# A helical minibinder against a phage coiled-coil protein

## The starting interface

The starting design was a 70-residue, three-helix minibinder modelled against a coiled-coil protein of phage origin, with two of its helices lying along the target's largely apolar helical surface. Every structure and binding outcome described here was computed rather than measured.

Target sequence: MIAELTAAMTAIRETAQIAKLMNEAKTQAEVNAAIGELNSKLASIQHECVSLVELVSTYQEINASLKAKIAEFENFEAQTEGYILNQLESGTFVYSKEVTVNGGSIIMHLCPKCFGQKIVSILQPFPVREYEFFHKSRCLYCENQFLMNKNPDYVSPPSIEELARKLNGNL

Starting design: SSIFDEIVEAIEEIVDIAEEMDPPKAKILARPLIQLIDTLISRAEAIDDESLDDIIERLEEERERLEALL

Here is the predicted structure of the unmutated complex.
């Protein structure tokens, strides 16, 4: 690229000198020589300029790609506004935001893996089960599952000894 | 300033010289220079970049100056 630019600039400056010599020429032989040199230099300039335009087209494509990535980052920042990194009672790290819905308040959680990839995925809860110590949620995008906060309705399952008494119950 | 600015400035200098030439010599210079300018405009338009709009306009102005010599 730099070599082509230098060659093009040199050829243009030489063309200006040839034009001056042509203007000062006194004989037809001098004019004819200048014409030959002029045509040669202009062809060379056209060749170098075609190469430069192709390089600029490549940079334009790169620039458009970068602008698209910037727009993706700006959209991601807008979608994740207010989410903060939070450690849940299970020890799991997620991004959380308190959101008001119809006068009530809920806490929304984003998948931490997808968040690192600039993908917004709200974790979806599994149904609550009484023998599960922690609530569970899943990311529908990457399909990972996460232990969340403690189930306040947790009920310890019967011990083996307790089950044995029930099965052998004193009729 | 870009390298395109420098190319256009050099073309403007050549056109200045052409306008000082005797008419037969001016025509000999103007014809191939118009072809060069047309090539440059065509390529710059293919890039379709707003940063080149000023360059294209300047080249079109120089093209008109050369047409007047024909």

The binder's helix 1 followed the target from Met9 to Lys20, with binder Phe4 also reaching target Val56. Helix 2 ran from binder Lys25, hydrogen-bonded to the backbone of target Met22, Asn23 and Ala25, to binder Ile47, resting on target Val53 and Val56. Each variant was made from the best design so far, the baseline, and compared with it.

## The helix faces and the loop after helix 2

The edits P32D and L40A together replaced binder residues that lay against target Leu42 and Cys49, respectively. Upon these edits, the complex was predicted to form less readily, and they were dropped. No reliable pose emerged. A charge beside leucine and a cavity beside cysteine are both plausible costs, but they could not be separated.

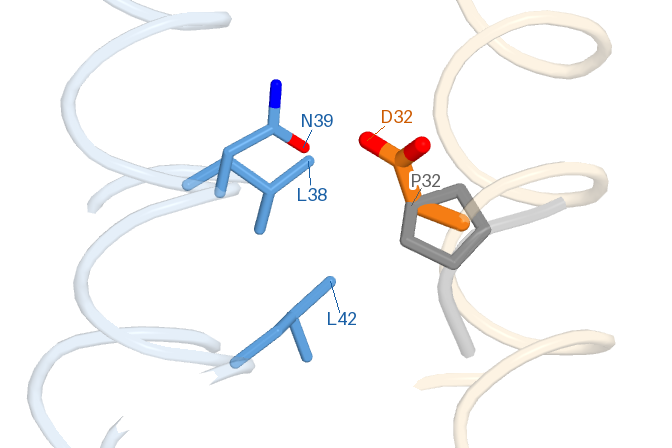
P32D near target Leu38, Asn39 and Leu42, with the old side chain gray, the new one orange and target residues blue. Only one of the repeated predictions is pictured each time, with dashes for its possible hydrogen bonds; a bond that most other predictions lack is treated as absent in the text.

I7L was tried at a helix 1 residue touching target Ile12; modelled binding held steady. The variant's placement was uncertain, leaving the leucine's contacts unknown, and isoleucine stayed.

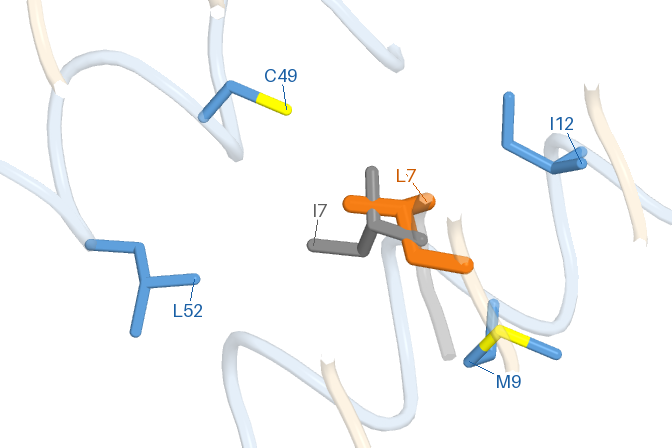
I7L with target Met9, Ile12, Cys49 and Leu52.

D48E lengthened an acidic loop residue with no persistent target contact. On this prediction, it would leave binding about the same, and it was not kept. Glutamate found no lasting partner either, which probably explains the indifference, although binder Ile3 lost touch with target Met9.

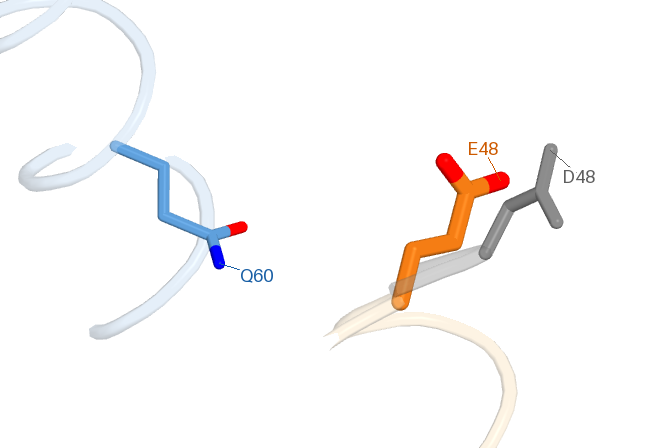
D48E with target Gln60.

A44N altered a helix 2 alanine that also lacked a steady partner. Relative to the baseline, it seemed in the model to favor complex formation, and it was adopted. Asn44 only grazed target Val53. Elsewhere, binder Phe4 gained target Leu52 and binder Ile7 gained target Leu5 and Cys49, while binder Ile3 and Met21 lost target Met9 and Ala19, respectively. The benefit may therefore have come from a reseating of the binder.

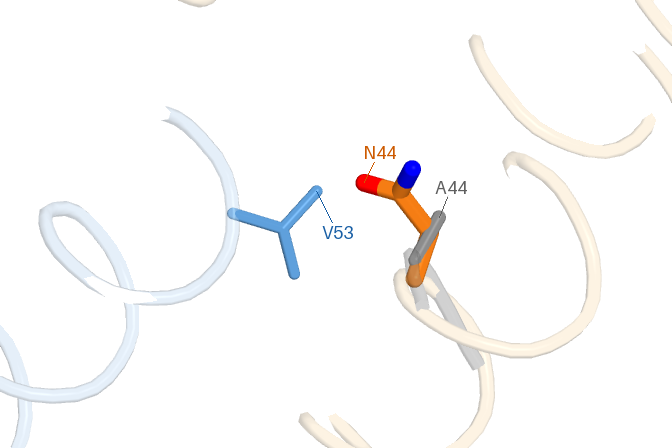
A44N with target Val53.

## The target's N-terminus and the ends of helix 2

E6M replaced a binder glutamate lying against target Met9. With this edit, the complex was predicted to form more readily, and the variant became the baseline. Met6 brushed target Met1, Leu5 and Met9. Such light contact suggested that the gain lay mainly in removing a charge from an apolar patch.

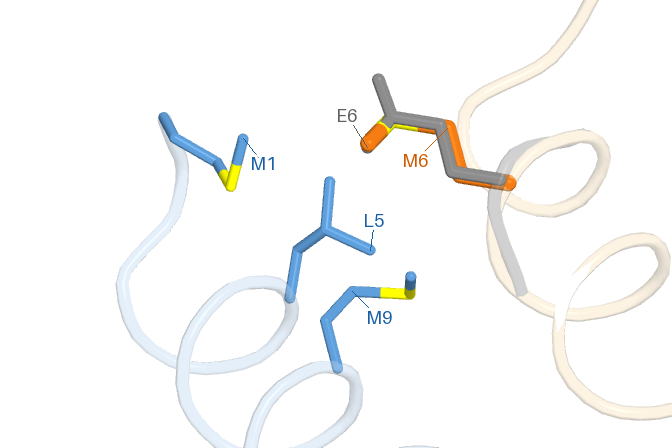
E6M with target Met1, Leu5 and Met9.

I47V was tried where the binder's isoleucine met target Val53, Val56 and Ser57; modelled binding dropped, and the edit was discarded. Valine merely skimmed target Val53, Ser57 and Gln60 and no longer reached Val56. One carbon shorter, it was apparently too small for the site.

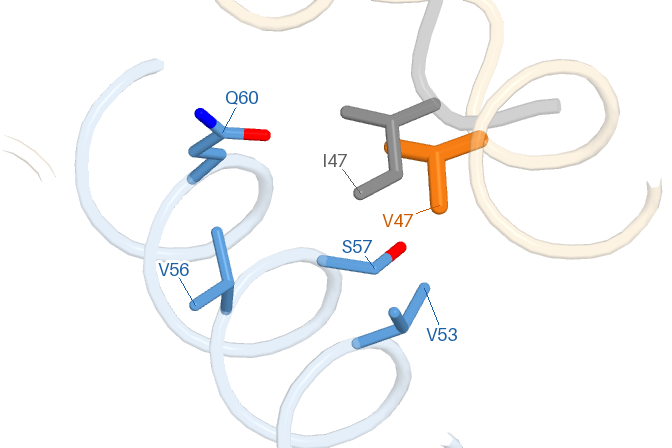
I47V with target Val53, Val56, Ser57 and Gln60.

M6L exchanged the methionine that lightly touched target Met1, Leu5 and Met9. On this prediction, binding would be essentially no different. Leu6 settled against target Met9, presumably serving as an equivalent apolar group, and was not retained.

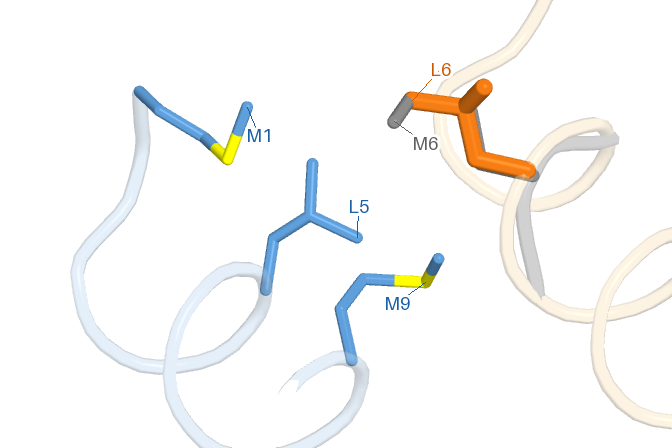
M6L with target Met1, Leu5 and Met9.

M6F put an aromatic ring in place of the same methionine. Relative to the baseline, it seemed to leave predicted complex formation unaffected. Phe6 also rested on target Met9, while binder Ile47 lost target Ser57. Apolar character evidently mattered more here than shape, and Met6 remained.

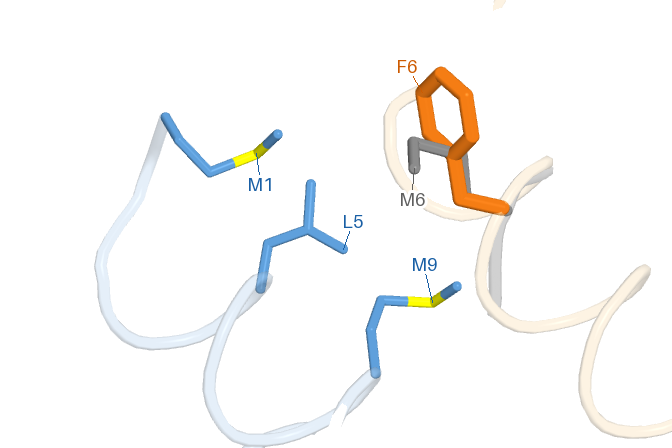
M6F with target Met1, Leu5 and Met9.

L33I and I47T jointly altered a binder leucine at the edge of target Leu42 and the isoleucine on target Val53, Val56 and Ser57. Upon these edits, the modelled complex formed far less readily, and both were rejected. The pose could not be trusted. Threonine, as short as valine and more polar, was a likely liability, though L33I may have contributed.

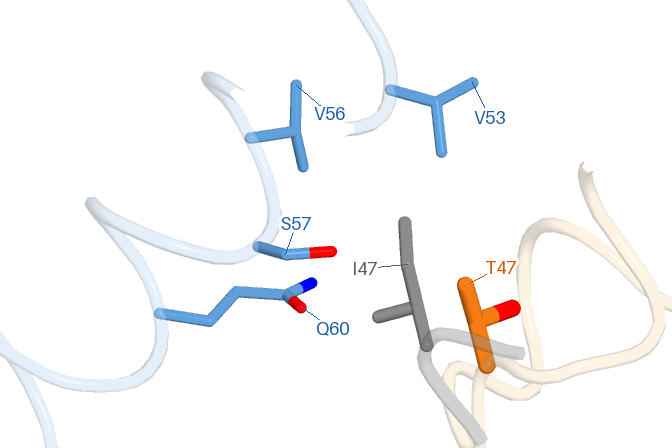
I47T with target Val53, Val56, Ser57 and Gln60.

## Along the target's apolar stripe

F4N was tried at the binder's ring lying across target Leu52, Val53 and Val56; predicted binding fell sharply, and Phe4 was kept. No dependable pose was found. A small polar amide probably could not replace the ring's broad cover of these aliphatic side chains.

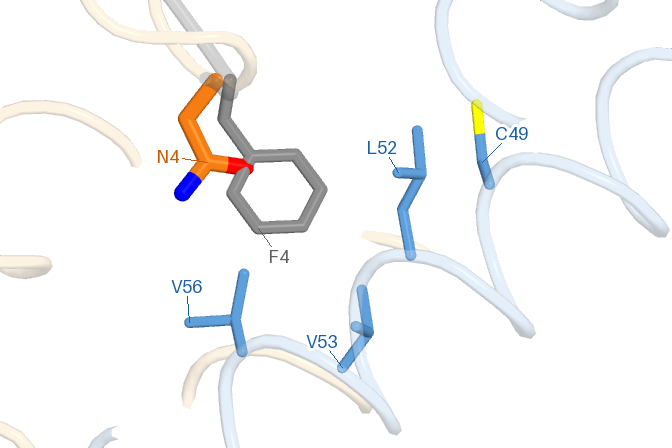
F4N, with the variant laid onto the earlier design's pose, beside target Cys49, Leu52, Val53 and Val56.

L40F enlarged the binder residue facing target Cys49. On this prediction, it would make binding much weaker, and it was set aside. Without a credible pose the cause remained uncertain, but a rigid ring may not fit between the closely apposed helices.

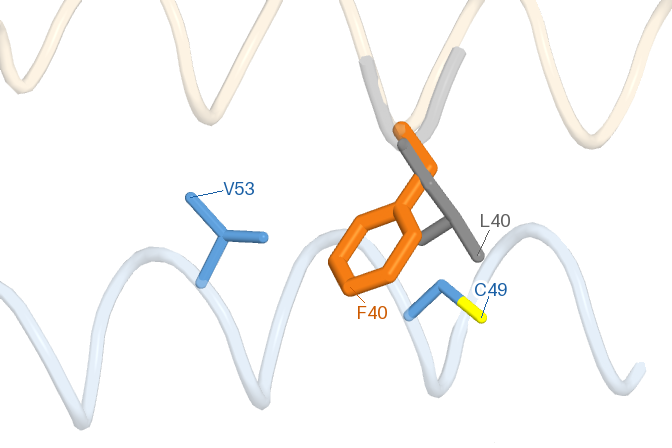
L40F with target Cys49 and Val53.

I17G removed the binder side chain touching target Ala16 and Lys20, while I47V again shortened the one on target Val53, Val56 and Ser57. Relative to the baseline, the pair seemed to disfavor complex formation strongly in the model, and it was discarded. The binder had no well-defined placement. Since I47V alone had cost less, glycine probably added to the damage by removing packing and loosening helix 1.

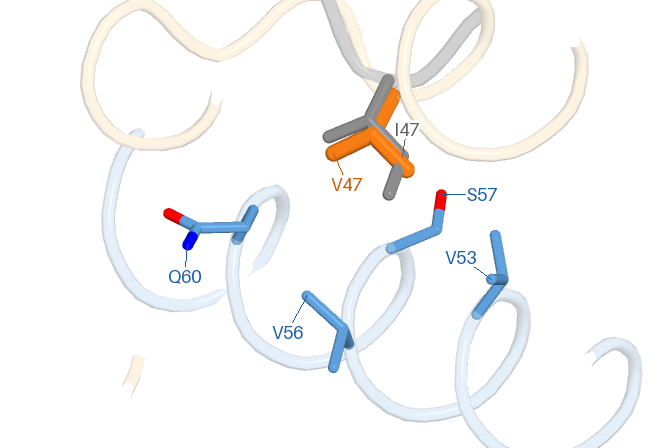
I47V, with the variant laid onto the earlier design's pose, beside target Val53, Val56, Ser57 and Gln60.

P32M replaced the helix 2 proline that touched target Leu42. After this edit, the complex was predicted to form more readily, and the variant became the baseline. Met32 spanned target Ile35, Leu38 and Leu42, although binder Ile28 lost target Met22 and binder Ile47 lost target Ser57. The flexible apolar chain likely covered this patch better, and restoring a backbone NH may have steadied the helix.

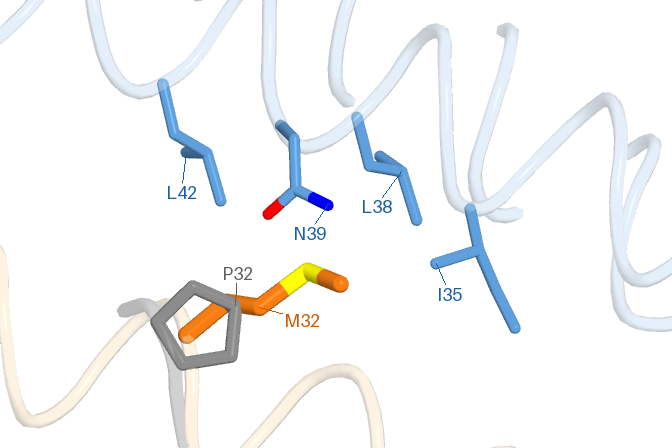
P32M with target Ile35, Leu38, Asn39 and Leu42.

## The binder's N-terminus, the middle of helix 2 and nearby positions

I3K was tried at a binder residue resting on target Ile2; modelled binding declined, and the edit was dropped. Lys3 lay against target Leu5 instead, and binder Ile28 regained target Met22. As at position 6, a charge seemed poorly suited to the target's apolar N-terminus.

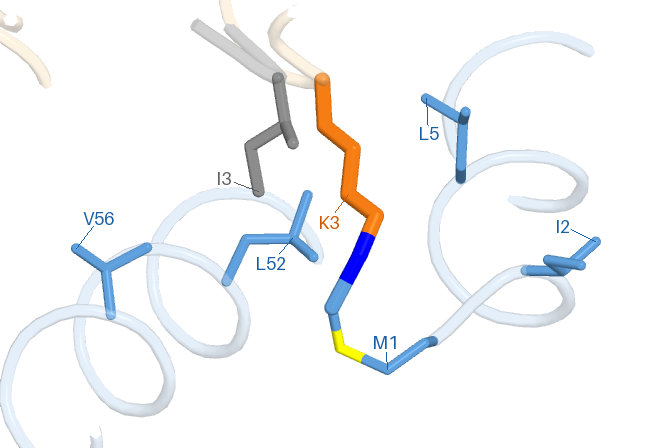
I3K with target Met1, Ile2, Leu5, Leu52 and Val56.

T39V swapped a hydroxyl for a methyl in the binder residue against target Gln46. On this prediction, binding would be much the same, so threonine stayed. Valine kept the contact, suggesting that the hydroxyl contributed little.

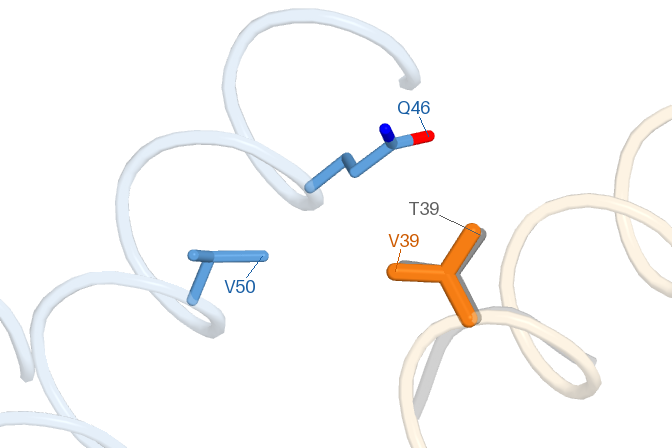
T39V with target Gln46 and Val50.

L40I and L59F changed the binder's leucine on target Cys49 and a helix 3 leucine without steady target contact. Relative to the baseline, they seemed to favor predicted complex formation, and both were carried forward. Ile40 still met target Cys49, while Phe59 had no lasting partner on the target. Binder Phe4 gained target Cys49 and binder Ile47 recovered target Ser57, but binder Asp49 lost a hydrogen bond to target Gln60. Either a better fit at the interface or repacking within the binder could have been responsible, and neither edit was tested alone.

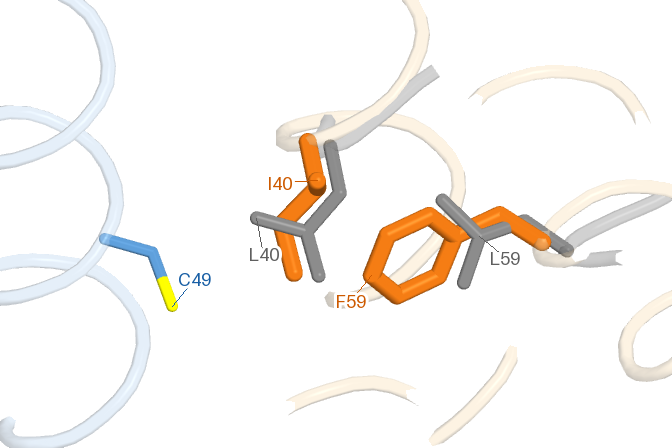
L40I and L59F, with target Cys49.

A18T altered a helix 1 alanine with no regular target contact. Upon this edit, the modelled complex formed about as readily, and alanine was retained. Thr18 likewise stayed clear of the target. The hydrogen bond from binder Asp49 to target Gln60 returned, without evident benefit.

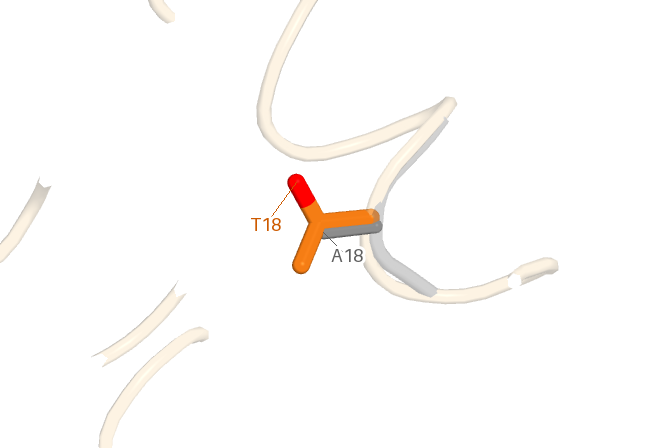
A18T, with no target residue close enough to be drawn.

S1T and T39L were tried together, at binder residues that grazed target Val56 and lay against target Gln46, respectively; predicted binding dropped steeply, and neither was kept. Thr1 made no steady contact, whereas Leu39 reached target Gln46 and Val50. Binder Met6, Ile17 and Met21 gained contacts, but binder Lys25 lost its packing against target Asn23, and binder Ile47 left target Val56. The larger leucine may have displaced helix 2, though the contacts did not clearly explain so large a loss or exclude a role for S1T.

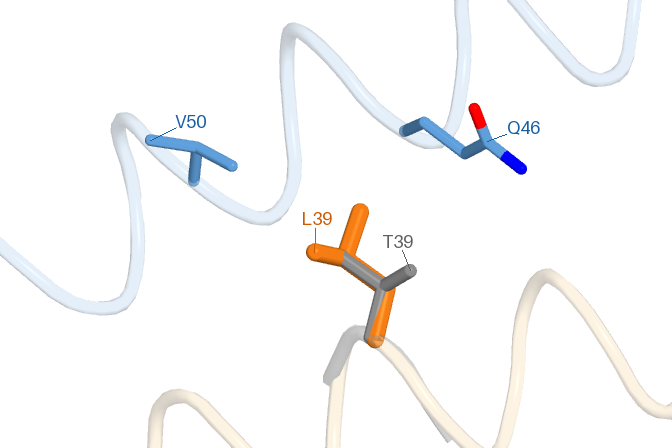
T39L with target Gln46 and Val50.

## What the target asks of a binder

The best design carried E6M, P32M, L40I, A44N and L59F. Its interface was modelled with confidence, and its predicted binding was far better than that of the starting design.

Final design: SSIFDMIVEAIEEIVDIAEEMDPPKAKILARMLIQLIDTIISRNEAIDDESLDDIIERFEEERERLEALL

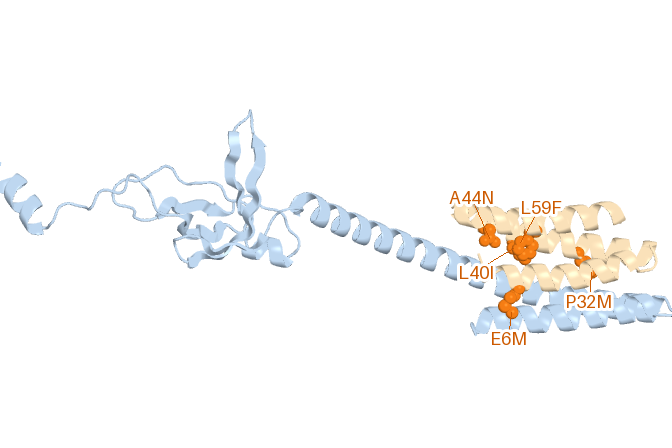
The whole final complex, with the target pale blue, the binder pale orange and the side chains that differ from the start as orange spheres.

The predictions favored continuous apolar cover of the target, with side chains sized to each site. On the binder, this meant the ring of Phe4 over target Cys49, Leu52, Val53 and Val56, the full length of Ile47 beside it, and leucine or isoleucine at position 40 against target Cys49. Methionine suited position 32, facing target Ile35, Leu38 and Leu42, while methionine, leucine and phenylalanine served about equally at position 6, by target Met9. Asparagine was preferred to alanine at position 44, perhaps indirectly. Binder Ile14, Leu36 and the hydrogen-bonding Lys25 also sat in the final interface but were never varied.

The predictions argued against charge at binder positions 3 and 6, a small polar residue at 4, a shorter side chain at 47 and an aromatic ring at 40. More tentatively, because the evidence came from paired edits, they disfavored glycine at 17, aspartate at 32, alanine at 40 and leucine at 39.